Client: My target is the thioredoxin domain of mouse thioredoxin domain-containing protein 2: LGLGAEIETLEEGLVRVIKDKEEFEEVLKDAGEKLVAVDFSAAWCGPCRMMKPLFHSLSLKHEDVIFLEVDTEDCEQLVQDCEIFHLPTFQFYKNEEKVGEFSGALVGKLERSISELK

The starting minibinder has 91 residues: GLNLTPNQKEAVKRALRKIKEFKREQIPESAKAQKKAVRRFKRENPGASREAIERFKRGRRRFYAESLLVGMAEIVETEEEKAEEADAAEQ

The predicted pose of the binder on its target:
């Protein structure tokens, strides 16, 4: 697990899985001026699963952007506070403020949002 | 208009087929998620009234329904865009 954990951190370290509201808020605070891209998803959501490879690929391409994943089935309070009404939803933050948002498995829009907002 | 191009007719057929498949997969998966979420809610809220449980169920059903609608709308839009591109290429 030590070697596996280090390998997973390298690959997963570009997309951080958020466990609760407190962790989310800490990451936003620590990120400062960096763009934070958040993928709200769930296992039951087919389009969400289709977007994961792209989100991970973008995390490798945009090392100056923080990429987070939130499982809406596990984070009810965060879903309510971030006003997530359908999946997939992507939200973008700078300086702890939401600077962009869209819903749906829109590959081009995800790419453009990151490039334009960073 | 009143007269669909051949590409538009094909896009309608593809969209209808993809929507049927999407619902076939999505609805059972979200039903499983609903049952799991309700069990967790009852476990974490053992004194919850019947009304509280039903309110929770309605909120979750709305969340799944809205997500289903977004997915279907995207299918329609994607197939319409394909038809527009194909028609433009043929002109």
């Amino acid at each position: 697990l030590g070697l596996g954990a280090e390998i997973e951190t390298l690959e997963e370290g570009l997309v951080r899985v958020i466990k609760d509201k407190e962790e989310f808020e800490e990451v936003l605070k620590d990120a400062g001026e960096k763009l934070v891209a958040v993928d709200f998803s769930a296992a039951w959501c087919g389009p969400c699963r289709m977007m994961k490879p792209l989100f991970h690929s973008l995390s490798l391409k945009h090392e100056d952007v923080i990429f987070l994943e939130v499982d809406t089935e596990d984070c009810e309070q965060l879903v309510q506070d971030c006003e997530i009404f359908h999946l997939p939803t992507f939200q973008f933050y700078k300086n702890e403020e939401k600077v962009g948002e869209f819903s749906g498995a829109l590959v081009g829009k995800l790419e453009r949002s990151i490039s334009e907002l960073k | 208009g009143l007269n669909l191009t051949p590409n538009q007719k094909e896009a309608v057929k593809r969209a209808l087929r993809k929507i049927k498949e999407f619902k076939r997969e999505q609805i059972p998966e979200s039903a499983k998620a609903q049952k799991k979420a309700v069990r967790r809610f009852k476990r974490e809220n053992p004194g919850a009234s019947r009304e509280a449980i039903e309110r929770f169920k309605r909120g979750r059903r709305r969340f799944y329904a809205e997500s289903l609608l977004v997915g279907m709308a995207e299918i329609v839009e994607t197939e319409e865009e394909k038809a527009e591109e194909a028609d433009a290429a043929e002109q």

Where do they meet?

Consultant: Binder helix 1 lies against target W44, G46 and P47. Helix 2 also touches target W44 and covers the target loops around H86 and A105, while binder arginines face target E73 and E76. The complexes are computer models, and every outcome is a prediction drawn from them, not a measurement. Each step alters the template, meaning the best design so far. Residues belong to the binder unless I say "target".

Client: What does Q26->I do?

Consultant: It is predicted to weaken binding greatly. Q26 rests on target W44 and hydrogen-bonds to the target G46 backbone. Isoleucine's side chain cannot make that bond, which may be why the variant has no reliable placement.

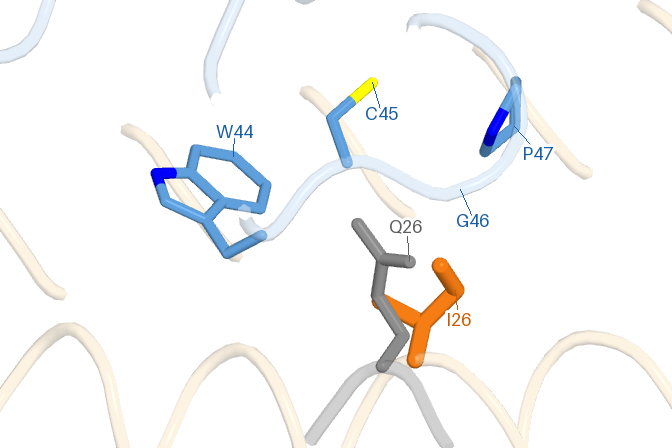
Q26->I beside target W44, C45, G46 and P47, with the old side chain gray, the new one orange and target residues blue. Dashes in these pictures mark polar contacts in a single prediction; the text follows the consensus of the predictions, so the two can differ.

Client: And F56->R + Y64->F?

Consultant: The pair is predicted to be neutral, so the template stays. F56 only grazes target E76, whereas R56 forms a salt bridge with it. Either ring at 64 lies against target W44, and Q26 trades packing on that tryptophan for a bond to its backbone. These changes bring no evident net gain.

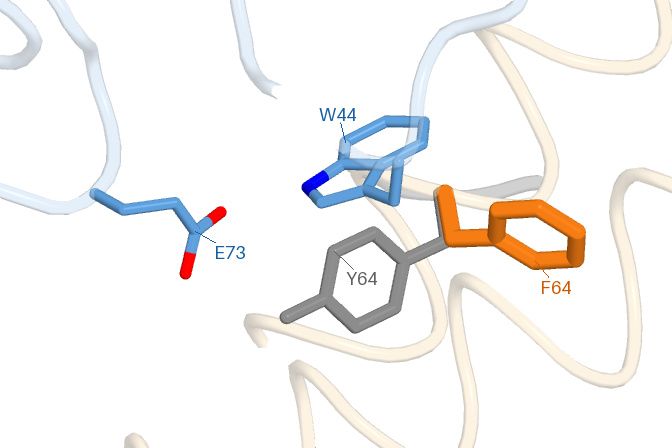
Y64->F with target W44 and E73.

Client: How about E74->Y?

Consultant: That is a far poorer predicted binder. E74 touches target A105 and hydrogen-bonds to its backbone; with tyrosine, the binding mode becomes uncertain. The ring may be too bulky for this loop.

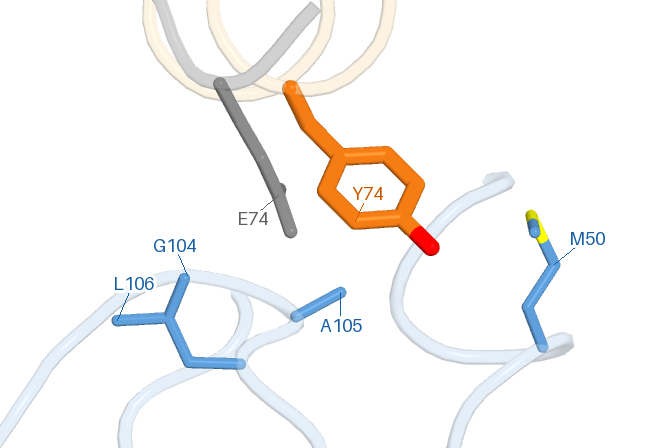
E74->Y near target M50, G104, A105 and L106.

Client: What happens with F56->Y?

Consultant: It is predicted to be highly beneficial and becomes the template. Tyrosine keeps the ring and adds a hydroxyl, turning a glancing contact with target E76 into packing plus a hydrogen bond. R40 also gains a salt bridge to that glutamate, so a fuller polar network probably explains the gain.

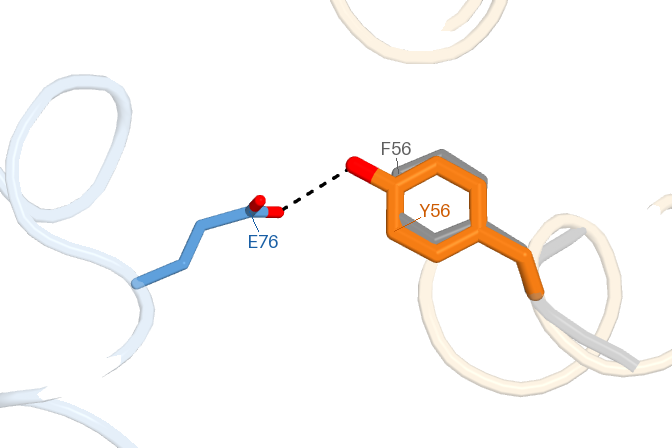
F56->Y beside target E76.

Client: And F22->L + E66->A?

Consultant: Together they are predicted to strengthen binding, and both carry forward. L22 still meets target P47, and A66 still meets target H86. Smaller nonpolar side chains seem sufficient, but the unchanged contacts neither explain the gain nor show which substitution supplies it.

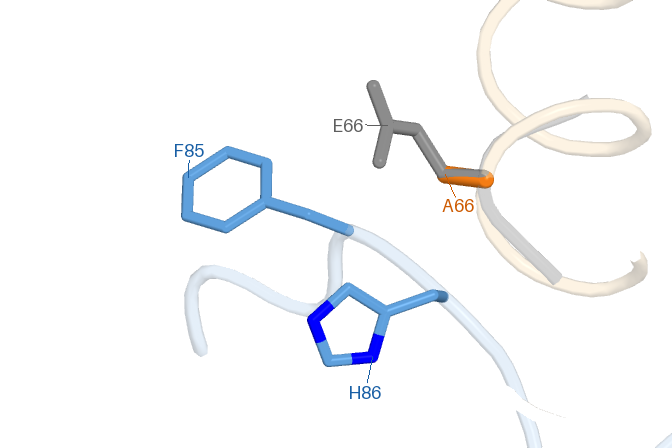
E66->A with target F85 and H86.

Client: What about F63->D?

Consultant: It is predicted to be severely damaging. F63 nestles among target W44, T72, I84, F85, H86 and L87. Aspartate would put a charge in that largely nonpolar pocket while leaving much of it empty, plausibly why no dependable complex emerges.

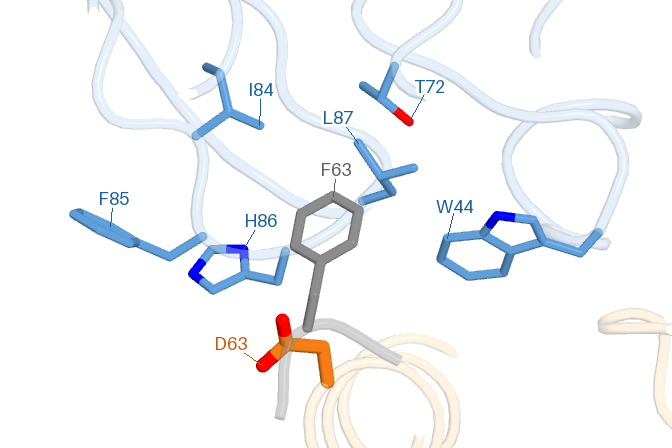
F63->D overlaid on the template's pose, among target W44, T72 and I84 to L87.

Client: How does S30->Y + S67->W fare?

Consultant: This variant is expected to be a much weaker binder. Y30 keeps serine's contact with target W44, while W67 retains the bond to the target L87 backbone and extends to target C45 and P47. However, L22 loses target P47 and F63 loses target T72. The large rings may displace their neighbors, though neither can be blamed alone.

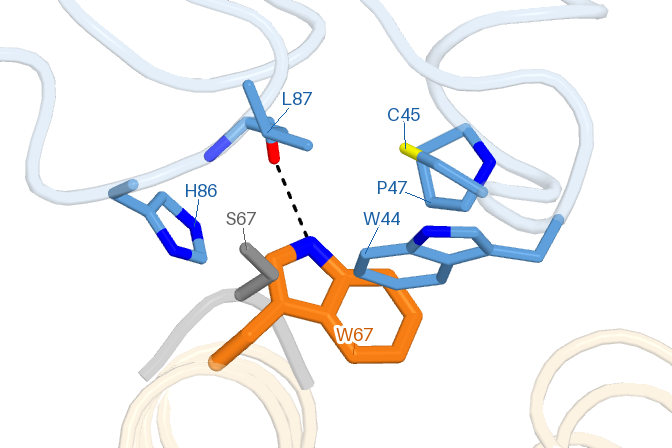
S67->W among target W44, C45, P47, H86 and L87.

Client: And A52->E + A73->K?

Consultant: They are predicted to be tolerated, without benefit, and are not kept. Neither position makes lasting contact with the target before or after, so the new charges probably face solvent.

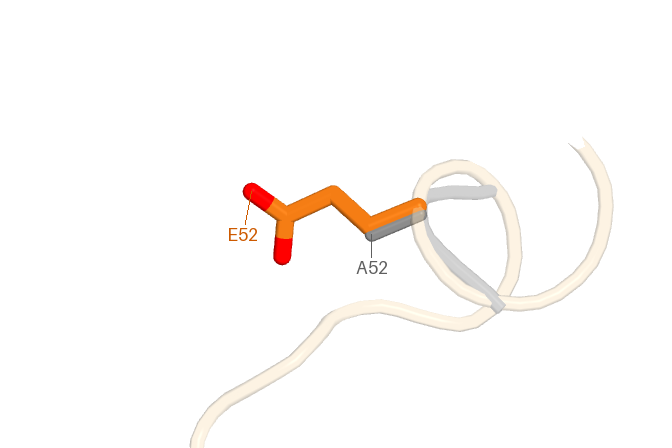
A52->E, with no target residue near enough to draw.

Client: What does E74->S give?

Consultant: A better predicted binder, and the new template. In the preceding template, E74 merely touches target A105. Serine hydrogen-bonds to that residue's backbone and also meets target G104, while V70 gains target S103 and E77 gains target L106. A short side chain may let the helix settle closer to this loop.

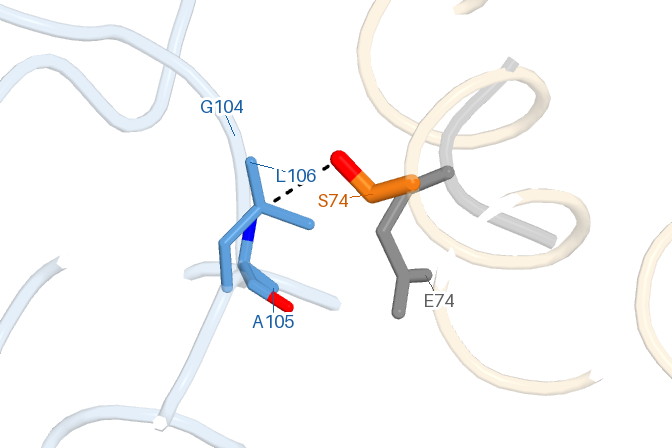
E74->S beside target G104, A105 and L106.

Client: And S74->H from there?

Consultant: Histidine is predicted to be deleterious. It keeps the bond to target A105 and reaches target L106, but gives up target G104, and E77 loses its hold on target L106. The hydrogen bond alone seems insufficient; size probably matters too.

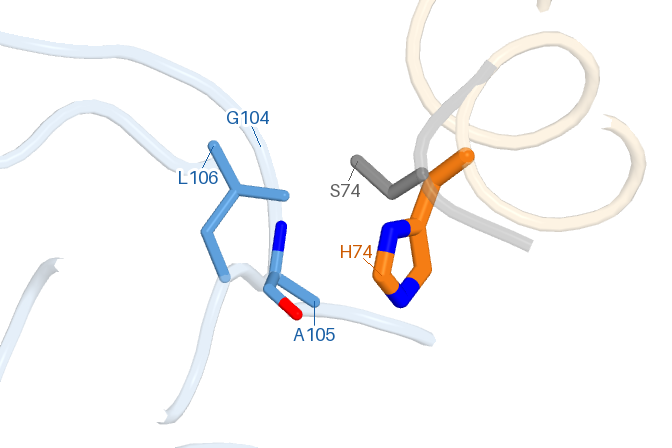
S74->H with target G104, A105 and L106.

Client: What about A33->W + S67->N?

Consultant: This step is predicted to weaken binding sharply. W33 adds target A43 and E73 to alanine's contact with target W44, and N67 keeps serine's partners. Yet R40 loses its salt bridge to target E76, and F63 loses target I84 and H86. One or both substitutions may buy peripheral contacts at the expense of central ones.

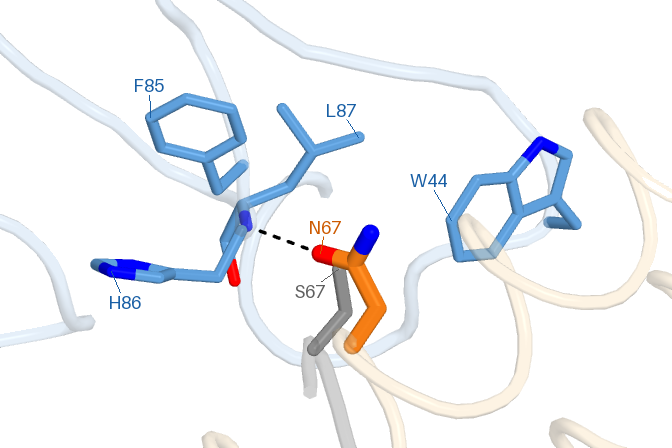
S67->N among target W44, F85, H86 and L87.

Client: How does S74->P compare?

Consultant: It is a poorer predicted binder, so serine stays. Proline touches target L106 in place of target G104 and A105, and E77 again loses its contact. Proline cannot donate serine's hydrogen bond and may also distort the helix.

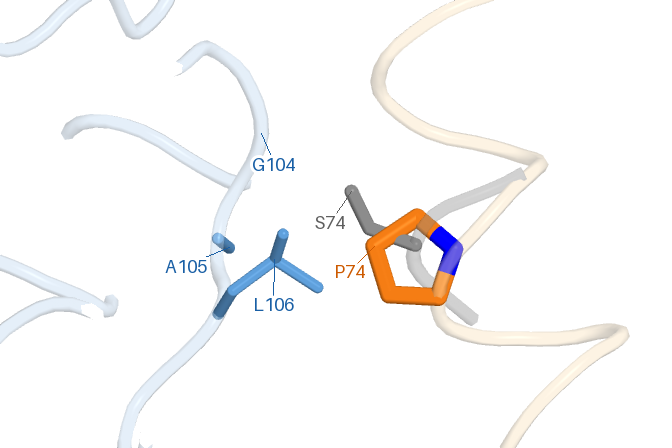
S74->P near target G104, A105 and L106.

Client: And Y64->L + S67->Y?

Consultant: The combination is predicted to be strongly deleterious. In the template, both positions touch target W44, and S67 also sits against target H86 and L87. The variant cannot be placed with confidence. Crowding at 67 would fit the earlier tryptophan result, but losing the ring at 64 could contribute.

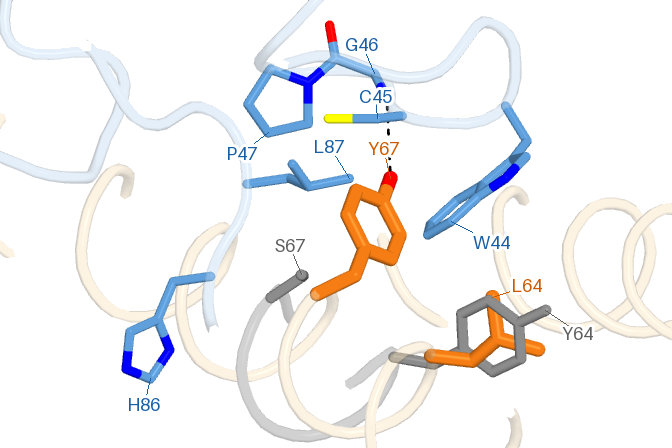
Y64->L + S67->Y with target W44 to P47, H86 and L87.

Client: What comes of R40->Y + F63->R?

Consultant: It is expected to be a far weaker binder. Y40 loses arginine's links to target E73 and E76, R63 only brushes the pocket that phenylalanine fills, and Y56 loses its bond to target E76. Both the polar network and the nonpolar packing suffer, so the two costs cannot be separated.

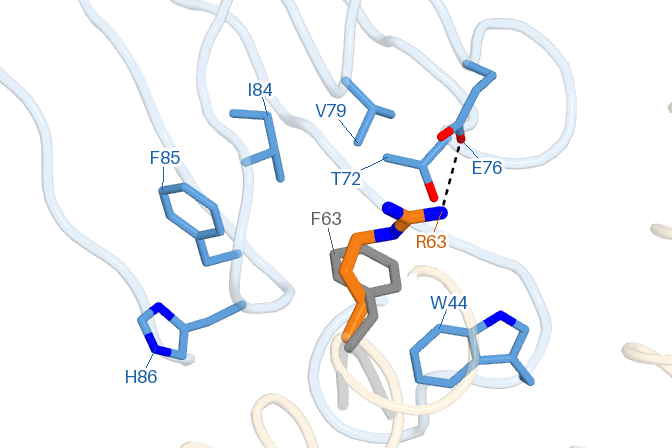
F63->R among target W44, T72, E76, V79 and I84 to H86.

Client: And Y56->W?

Consultant: Tryptophan is predicted to be very damaging. It still hydrogen-bonds to target E76 but lacks tyrosine's packing there. Meanwhile E29, S30 and A33 leave target W44 as I27 takes it up, suggesting that the larger ring shifts how helix 1 sits.

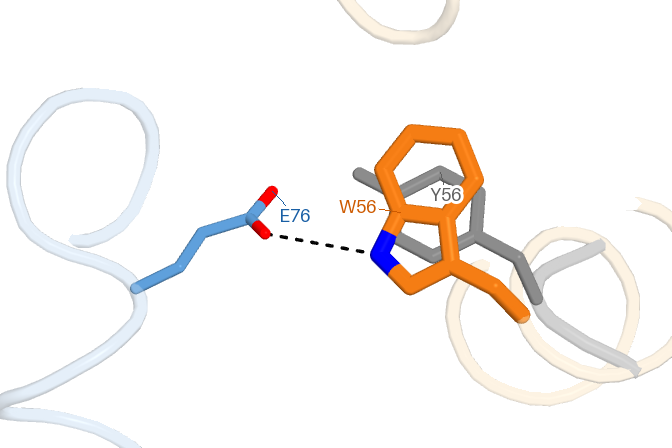
Y56->W beside target E76.

Client: What about S67->T?

Consultant: It is predicted to be neutral, and the template keeps serine. Threonine preserves the contacts with target W44, H86 and L87, including the backbone hydrogen bond, so there seems to be room for an extra methyl group.

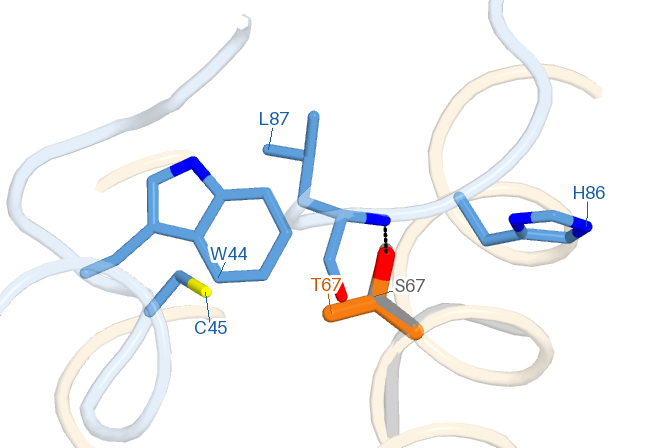
S67->T with target W44, C45, H86 and L87.

Client: Which design ranks highest overall?

Consultant: The one carrying F22->L + F56->Y + E66->A + E74->S, a far better predicted binder than the start: GLNLTPNQKEAVKRALRKIKELKREQIPESAKAQKKAVRRFKRENPGASREAIERYKRGRRRFYAASLLVGMASIVETEEEKAEEADAAEQ

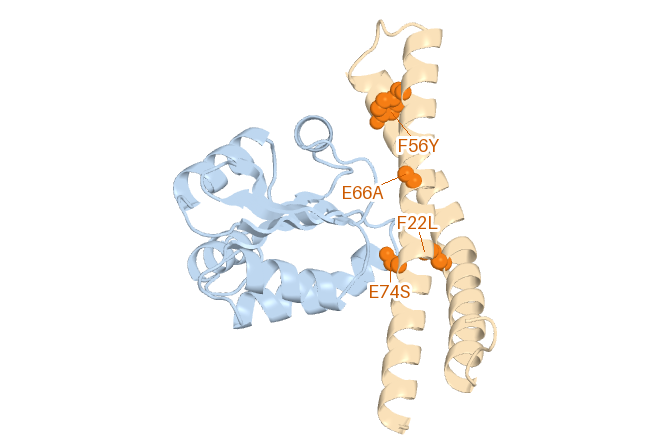
The whole final complex, with the target pale blue, the binder pale orange and side chains that differ from the start as orange spheres.

Client: So what does this target want from a binder?

Consultant: The predictions favor phenylalanine at 63, filling the pocket beside target W44, and glutamine at 26, bonding to the target G46 backbone. They favor tyrosine at 56 working with R40 and R60 around the acidic target E73 and E76. Where helix 2 meets the target backbone, small hydroxyl side chains suit it: serine or threonine at 67, and serine at 74. L22 and A66 are favored as a pair.

They argue against charge at 63, isoleucine at 26, tryptophan at 56, and aromatic rings or proline at 74. Anything larger than threonine at 67 also looks risky, though that evidence comes only from paired substitutions. Here, a bigger side chain that adds contacts of its own often costs its neighbors theirs.